Target, flavodoxin from a Lachnospiraceae bacterium: MSKVAIIYYSQTGNTKAMAEGIAEGVRANGGEATLYIPQEVKPYMVRDCSAIALGCPAMRFEQLDDDIFEPAYEAIKPEFPGKKIALFGSYGWGGGEWMRTWEDEIQKEGIQLAAESVICCETPNSEVMEECRQLGRKLS

Starting nanobody, numbered sequentially along the chain: DVQLQESGGGLVQAGGSLRLSCAASGSLSSMQEVGWWRQAPGKEREFVARINDQGSILLADSVKGRFTISIDSAENTLALQMNRLKPEDTAVYYCFAHRRRDYWGQGTQVTVSS

Predicted complex (target, then binder):
Amino acid sequence: MSKVAIIYYSQTGNTKAMAEGIAEGVRANGGEATLYIPQEVKPYMVRDCSAIALGCPAMRFEQLDDDIFEPAYEAIKPEFPGKKIALFGSYGWGGGEWMRTWEDEIQKEGIQLAAESVICCETPNSEVMEECRQLGRKLS
Amino acid sequence: DVQLQESGGGLVQAGGSLRLSCAASGSLSSMQEVGWWRQAPGKEREFVARINDQGSILLADSVKGRFTISIDSAENTLALQMNRLKPEDTAVYYCFAHRRRDYWGQGTQVTVSS
């Protein structure tokens, strides 16, 4: 049984909804999904996971949240080698620029993403929620 | 691959109006986001307006009350109605769409004379 950690930051609920869709896809494919907010997750909690999905919405100036999300992300990052890693999040405008920046940075650190990142402009619609479920299936 | 082509740019006096149009080779209604950006000489490209896949409209503060964005589903075009134009609206205007990746038009020049 694949163990998948889904770690997300969400202020408006959009990224949280995406995280829940990913969890549905993991479970529908027979995997075990655990959702974490950044404040509660520690490296040992994800050590035995085969995959980690990371969600952070586009913040002001098209960046990741540096107050809550980024510290947890940096603490968990040593656990990434050997795992399937995927990214997701919601944004307000500007297409996927924050996600492309995030993808570029993580790849420069030697992490290869296991799937195409899932993004949406504000609230995820049914098509995006299905993409989230498919991402969950790929991670499980 | 989606191709975007702007039209309707030109020279207009301050206080005047202009309507930009963007034709797309693929369905605009299938995009997560469609919109307009602009770039004045020597400045970075800046956001103007967008419509998301649920019809929610967002306008930059500098154009609120003056600009209106819309989609014509029958013609598969994105429009930007620009009223009460100011010299500071002078820029190259770019049509923008996003689904999985960004698509940009080549731009149309808008010049507002004082």

All structures and binding changes described here are computed predictions, and none has been confirmed by measurement.

## Mutant 1: Glu33Leu/Gln54Asn

The binder bearing Glu33Leu/Gln54Asn is predicted to engage the target far less tightly than the starting design, our first template. In the template, CDR1's Glu33 hydrogen-bonds to target Tyr91 and the Gly94 and Gly95 backbone while resting against Trp93. CDR2's Gln54 bonds to the backbone of target Thr123. The mutant cannot be placed reliably, but leucine's inability to form side-chain hydrogen bonds is a plausible cause.

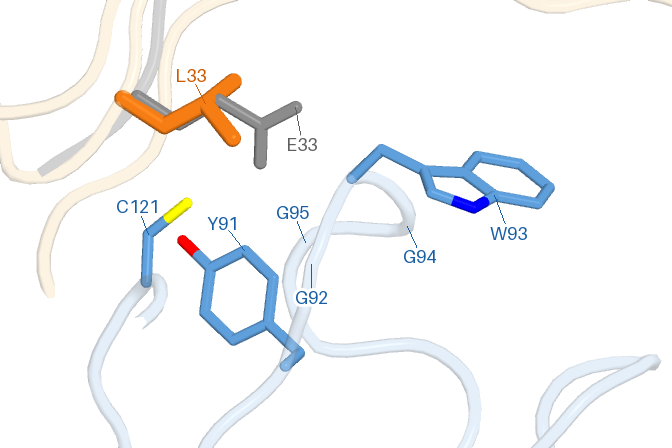
Glu33Leu near target Tyr91, Trp93, Gly94 and Gly95, with the old side chain gray, the new one orange and target residues blue. Throughout, dashed lines are the polar contacts of just the one model drawn; only those that persist from model to model count as bonds in the text.

## Mutant 2: Gln32Tyr/Arg50Lys

Gln32Tyr/Arg50Lys, placed in the template, shifts predicted binding sharply downward, leaving no dependable pose. CDR1's Gln32 normally bonds to the backbone of target Ile119. CDR2's Arg50 forms a salt bridge with target Glu122, bonds to the Gly92 backbone and touches Cys121. Lysine keeps the charge but may not reach all these partners at once, and tyrosine may be too bulky.

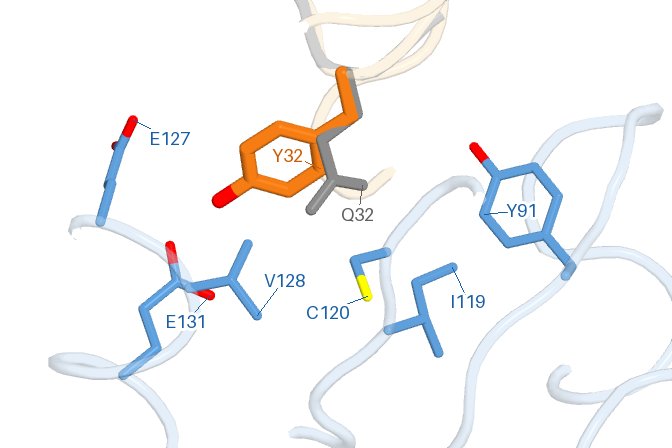
Gln32Tyr, overlaid on the template's pose, near target Tyr91, Ile119 and Cys120.

## Mutant 3: Arg99Tyr/Asp102Tyr

With Arg99Tyr/Asp102Tyr, predicted binding weakens greatly. These CDR3 swaps remove the salt bridges from binder Arg99 to target Glu127 and from binder Asp102 to target Arg100, both on helices. With no trustworthy model of the complex, the cost of losing charge cannot be separated from that of adding large rings.

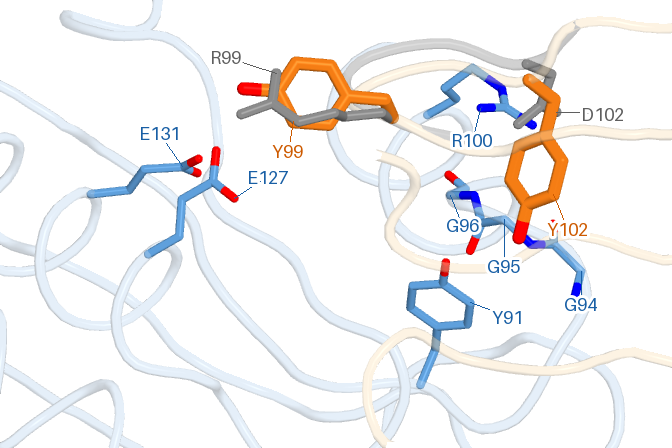
Arg99Tyr/Asp102Tyr, overlaid on the template's pose, near target Gly95, Arg100 and Glu127.

## Mutant 4: Asn52Tyr/Leu58Ile

In terms of predicted binding, Asn52Tyr/Leu58Ile is a long step backward, and its placement is uncertain. In the template's CDR2, Asn52 lies against target Cys121 and hydrogen-bonds to its backbone and to Glu122, while Leu58 leans on target Trp93. Tyrosine probably cannot reproduce the small amide's close fit, and isoleucine's earlier branching may suit the tryptophan less well.

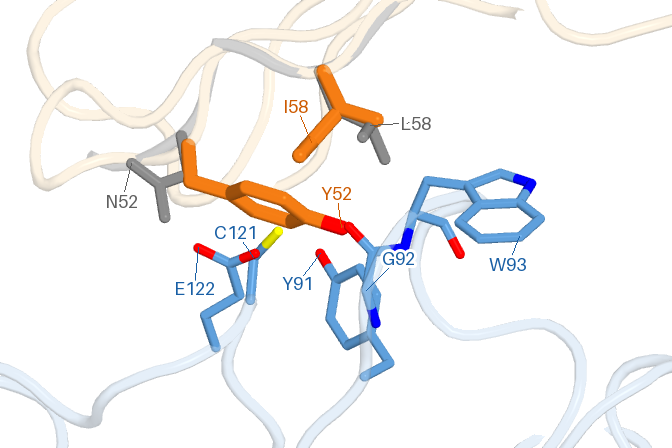
Asn52Tyr/Leu58Ile, overlaid on the template's pose, near target Trp93, Cys121 and Glu122.

## Mutant 5: Glu33Phe/Asn52Tyr

For the Glu33Phe/Asn52Tyr variant, computed binding deteriorates severely, again without a reliable pose. Rings replace the binder's polar links to target Tyr91, Gly94 and Gly95 on one side and Cys121 and Glu122 on the other. Exposed backbone offers hydrogen bonds that hydrophobic bulk cannot satisfy, which may explain the loss.

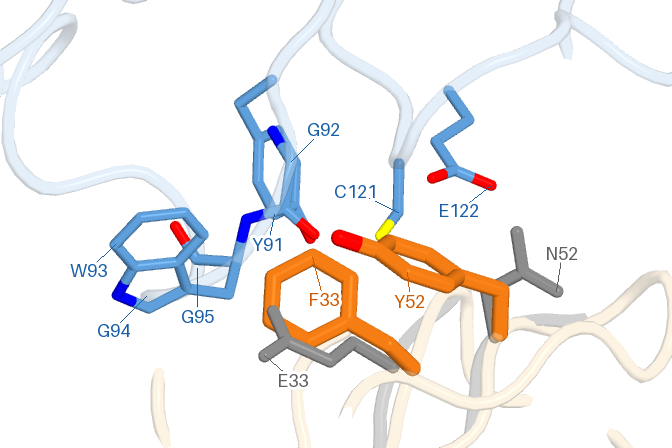
Glu33Phe/Asn52Tyr, overlaid on the template's pose, near target Tyr91, Trp93, Cys121 and Glu122.

## Mutant 6: Gln54Asn/Asp102Asn

Gln54Asn/Asp102Asn improves predicted binding over the template. Though shorter, binder Asn54 keeps the bond to the backbone of target Thr123. Binder Asn102 trades the salt bridge with target Arg100 for a hydrogen bond to Glu97, an acid that aspartate would tend to repel. Elsewhere, binder Gln32 gains contact with target Cys120 and binder His98 bonds to the target's Gly95 backbone, while binder Phe96 loses touch with target Gly94.

Neither swap can claim the gain alone, but the tolerance of Asn54 points to Glu33Leu as the likelier problem in mutant 1. This mutant becomes the template.

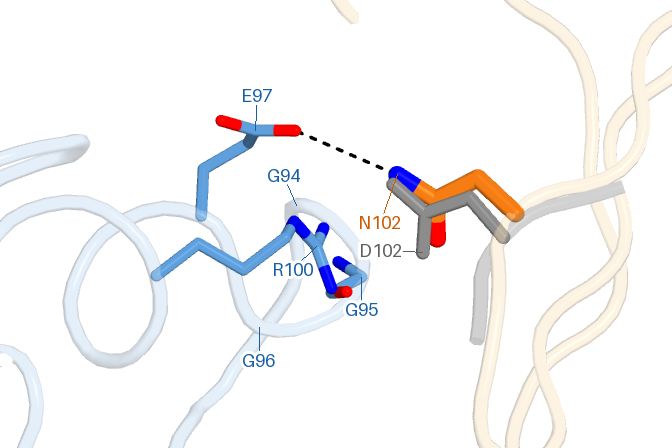
Asp102Asn near target Gly95, Glu97 and Arg100.

## Mutant 7: Asp53His/Arg99His

The binder bearing Asp53His/Arg99His is predicted to engage the target more tightly than the template does. In CDR2, Asp53 bonded only to target Asn125. His53 keeps that bond, lays its ring against Asn125 and adds hydrogen bonds to the target backbone at Cys121 and Thr123. Binder Asn102 also settles against target Gly95.

Binder His99 gives up the salt bridge to target Glu127 and finds no lasting partner in this model, so that bridge appears dispensable. The richer contacts at position 53 plausibly outweigh its loss. Both swaps join the template.

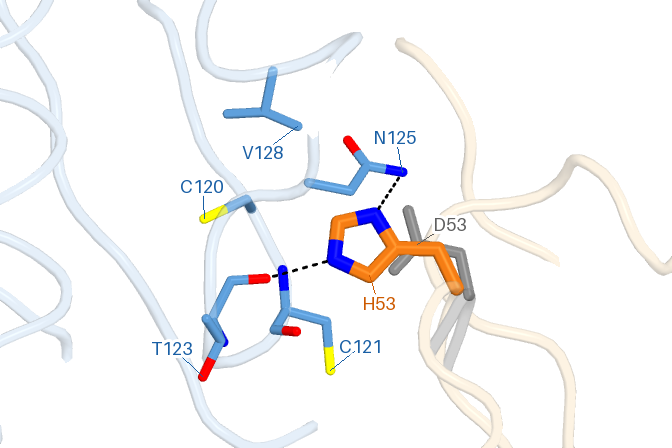
Asp53His near target Cys121, Thr123 and Asn125.

## Mutant 8: Glu33Gly/Asn102Leu

Glu33Gly/Asn102Leu, introduced into the template, lowers predicted binding drastically and yields no credible pose. Glycine removes the binder side chain that ties together target Tyr91, Trp93, Gly94 and Gly95. Leucine replaces the binder amide lying against target Gly95. Since even the smallest residue fares badly at position 33, missing hydrogen bonds fit better than crowding alone, although Leu102 may contribute.

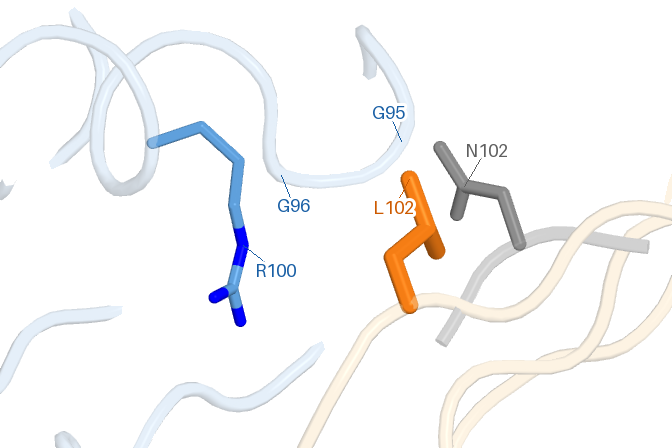
Asn102Leu near target Gly95, Gly96 and Arg100.

## Mutant 9: Gln32Glu/His53Tyr

With Gln32Glu/His53Tyr, predicted binding weakens. Binder Glu32 loses the bond to the backbone of target Ile119 and only grazes Tyr91, Ile119 and Cys121. A likely reason is that glutamate, unlike glutamine, cannot donate a hydrogen bond to a backbone carbonyl. Binder Tyr53 still rests on target Asn125 and bonds to the Thr123 backbone, but loses histidine's bonds to Cys121 and Asn125.

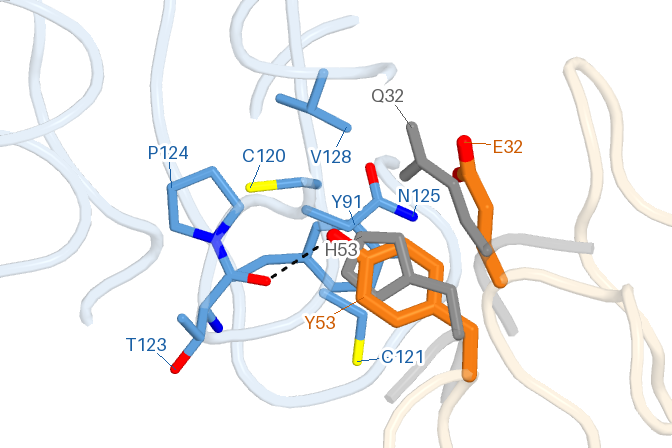
Gln32Glu/His53Tyr near target Tyr91, Cys121, Thr123 and Asn125.

## Mutant 10: His53Asp/Phe96Tyr

In terms of predicted binding, His53Asp/Phe96Tyr is a major setback, with no well-defined complex. The first swap removes the ring that engages target Cys121, Thr123 and Asn125. The second adds a hydroxyl to the CDR3 ring lying against target Gly95. Earlier templates accommodate Asp53, so the reversal alone may not explain so large a drop, and the hydroxyl may lack room or a partner.

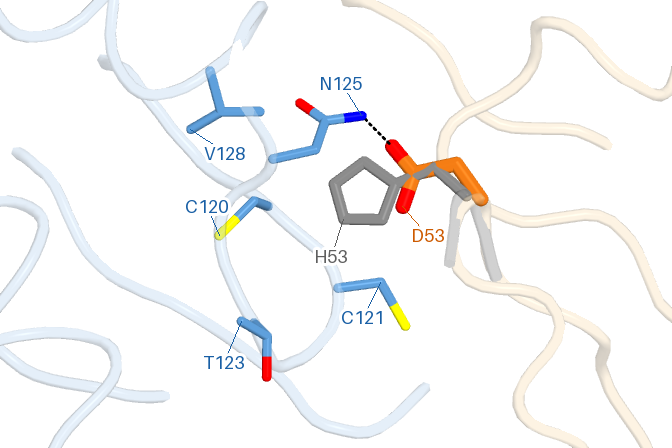
His53Asp near target Cys121, Thr123 and Asn125.

## Mutant 11: Ser56Pro/His98Tyr

For the Ser56Pro/His98Tyr variant, modelled binding deteriorates steeply and no pose is dependable. Proline removes the hydrogen bond from binder Ser56 to target Glu122 and may distort CDR2. In CDR3, His98 bonds to the backbone of target Gly95 and fits against Gly95 and Ile119, where the longer tyrosine might be cramped. Either swap could be responsible.

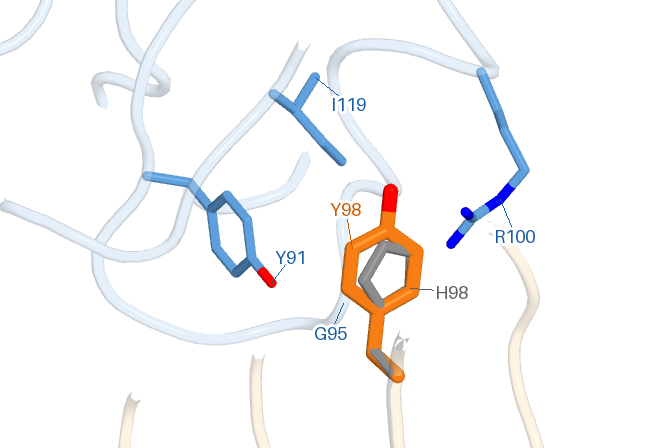
His98Tyr, overlaid on the template's pose, near target Tyr91, Gly95 and Ile119.

## Mutant 12: His98Ser/Arg100Lys

His98Ser/Arg100Lys improves predicted binding relative to the template. Binder Arg100, which initially paired with target Glu116, by now only brushes Glu116 and Glu131. Lys100 forms a definite salt bridge with the helical Glu131. Binder Ser98 surrenders histidine's contacts and merely skims target Tyr91 and Gly95, while binder Gln32 gains a hydrogen bond to Tyr91.

The smaller residue may give Gln32 room, and the new charge pair may help, but their shares are unknown. Both swaps are carried forward.

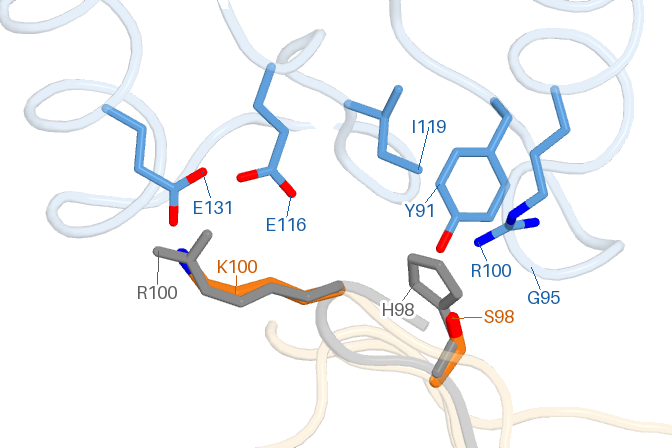
His98Ser/Arg100Lys near target Tyr91, Gly95, Glu116 and Glu131.

## Mutant 13: Asn52Val/Leu58Phe

The binder bearing Asn52Val/Leu58Phe is expected to engage the target much less tightly than the template does, and cannot be positioned with confidence. Valine is close to asparagine in size but cannot make its bonds to target Cys121 and Glu122. Together with the Tyr52 mutants, this suggests that the amide itself matters. Phenylalanine may also fit against target Trp93 less well than leucine.

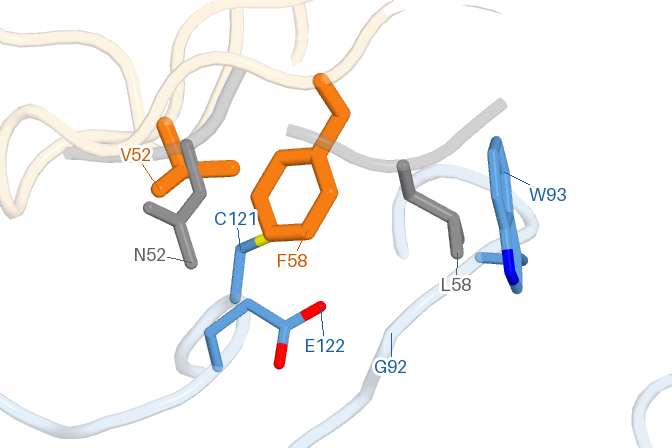
Asn52Val/Leu58Phe near target Trp93, Cys121 and Glu122.

## Mutant 14: Gln32Leu/Phe96Asn

Gln32Leu/Phe96Asn, placed in the template, shifts predicted binding strongly for the worse. Binder Leu32 touches target Ile119 and Cys120 but forfeits glutamine's hydrogen bonds to Tyr91 and the Ile119 and Cys121 backbone. Binder Asn96 loses the ring's contact with target Gly95 and gains nothing stable.

The effects spread: binder Glu33 leaves target Trp93, His53 loses its bond to target Thr123, and His99 loses a bond it has acquired to target Glu127. New contacts from binder His53, Ser98 and Lys100 to target Cys121, Gly95 and Glu116, respectively, apparently do not compensate.

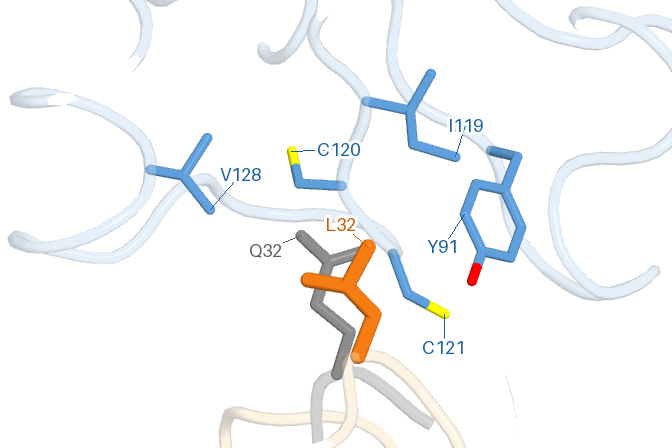
Gln32Leu near target Tyr91, Ile119, Cys120 and Cys121.

## Mutant 15: Glu33Val/Lys100Arg

With Glu33Val/Lys100Arg, predicted binding weakens greatly. Binder Val33 touches target Tyr91 and Cys121, but glutamate's hydrogen bonds and its contact with Trp93 are gone. Binder Gln32 also loses its bond to target Tyr91, and binder Asn102 its contact with target Gly95. Binder Arg100 forms salt bridges with target Glu116 and Glu131, so the loss more likely stems from position 33.

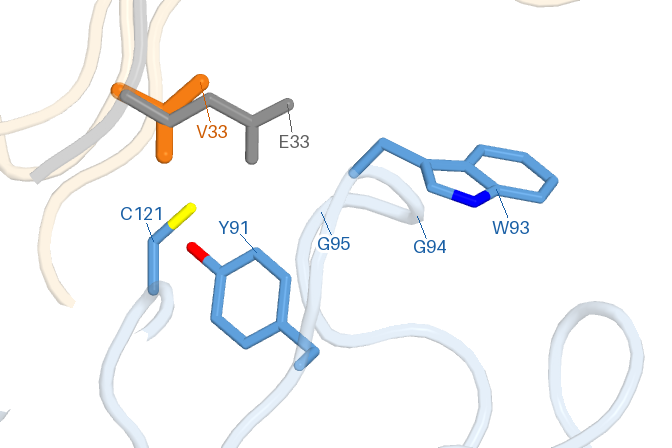
Glu33Val near target Tyr91, Trp93, Gly94, Gly95 and Cys121.

## What the predictions favor

The best design is mutant 12, carrying Asp53His/Gln54Asn/His98Ser/Arg99His/Arg100Lys/Asp102Asn. It has a confidently modelled interface and is predicted to bind far better than the starting nanobody.

Final sequence: DVQLQESGGGLVQAGGSLRLSCAASGSLSSMQEVGWWRQAPGKEREFVARINHNGSILLADSVKGRFTISIDSAENTLALQMNRLKPEDTAVYYCFASHKRNYWGQGTQVTVSS

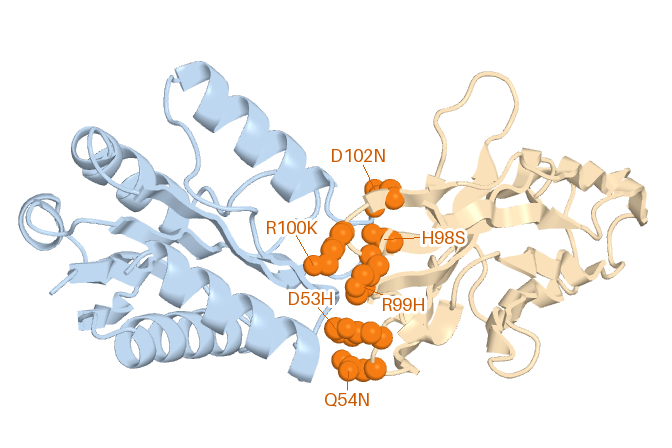
The final complex, with the target pale blue, the binder pale orange and the side chains that differ from the start as orange spheres.

The predictions favor a binder that hydrogen-bonds to the target's exposed backbone at Gly92 to Gly95 and Ile119 to Thr123. Binder Glu33 serves the first stretch, Gln32 and Asn52 serve the second, and Arg50 spans both, with Ser56 helping to hold target Glu122. Every mutant altering these positions fares worse, although always alongside a second swap. Hydrophobic support comes from binder Leu58 and framework Trp37 and Phe47 around target Trp93, and from binder Phe96 against target Gly95.

The predicted gains come from polar swaps around this core. In CDR2, they favor histidine at 53 and accept a short amide at 54. In CDR3, they favor a small residue at 98, histidine at 99 and lysine at 100 facing target Glu127 and Glu131, and a neutral amide at 102 beside target Gly95. They argue against replacing the core's hydrogen-bonding side chains with hydrophobic ones, introducing tyrosines at this interface, or expecting extra salt bridges to make up for lost bonds to the backbone.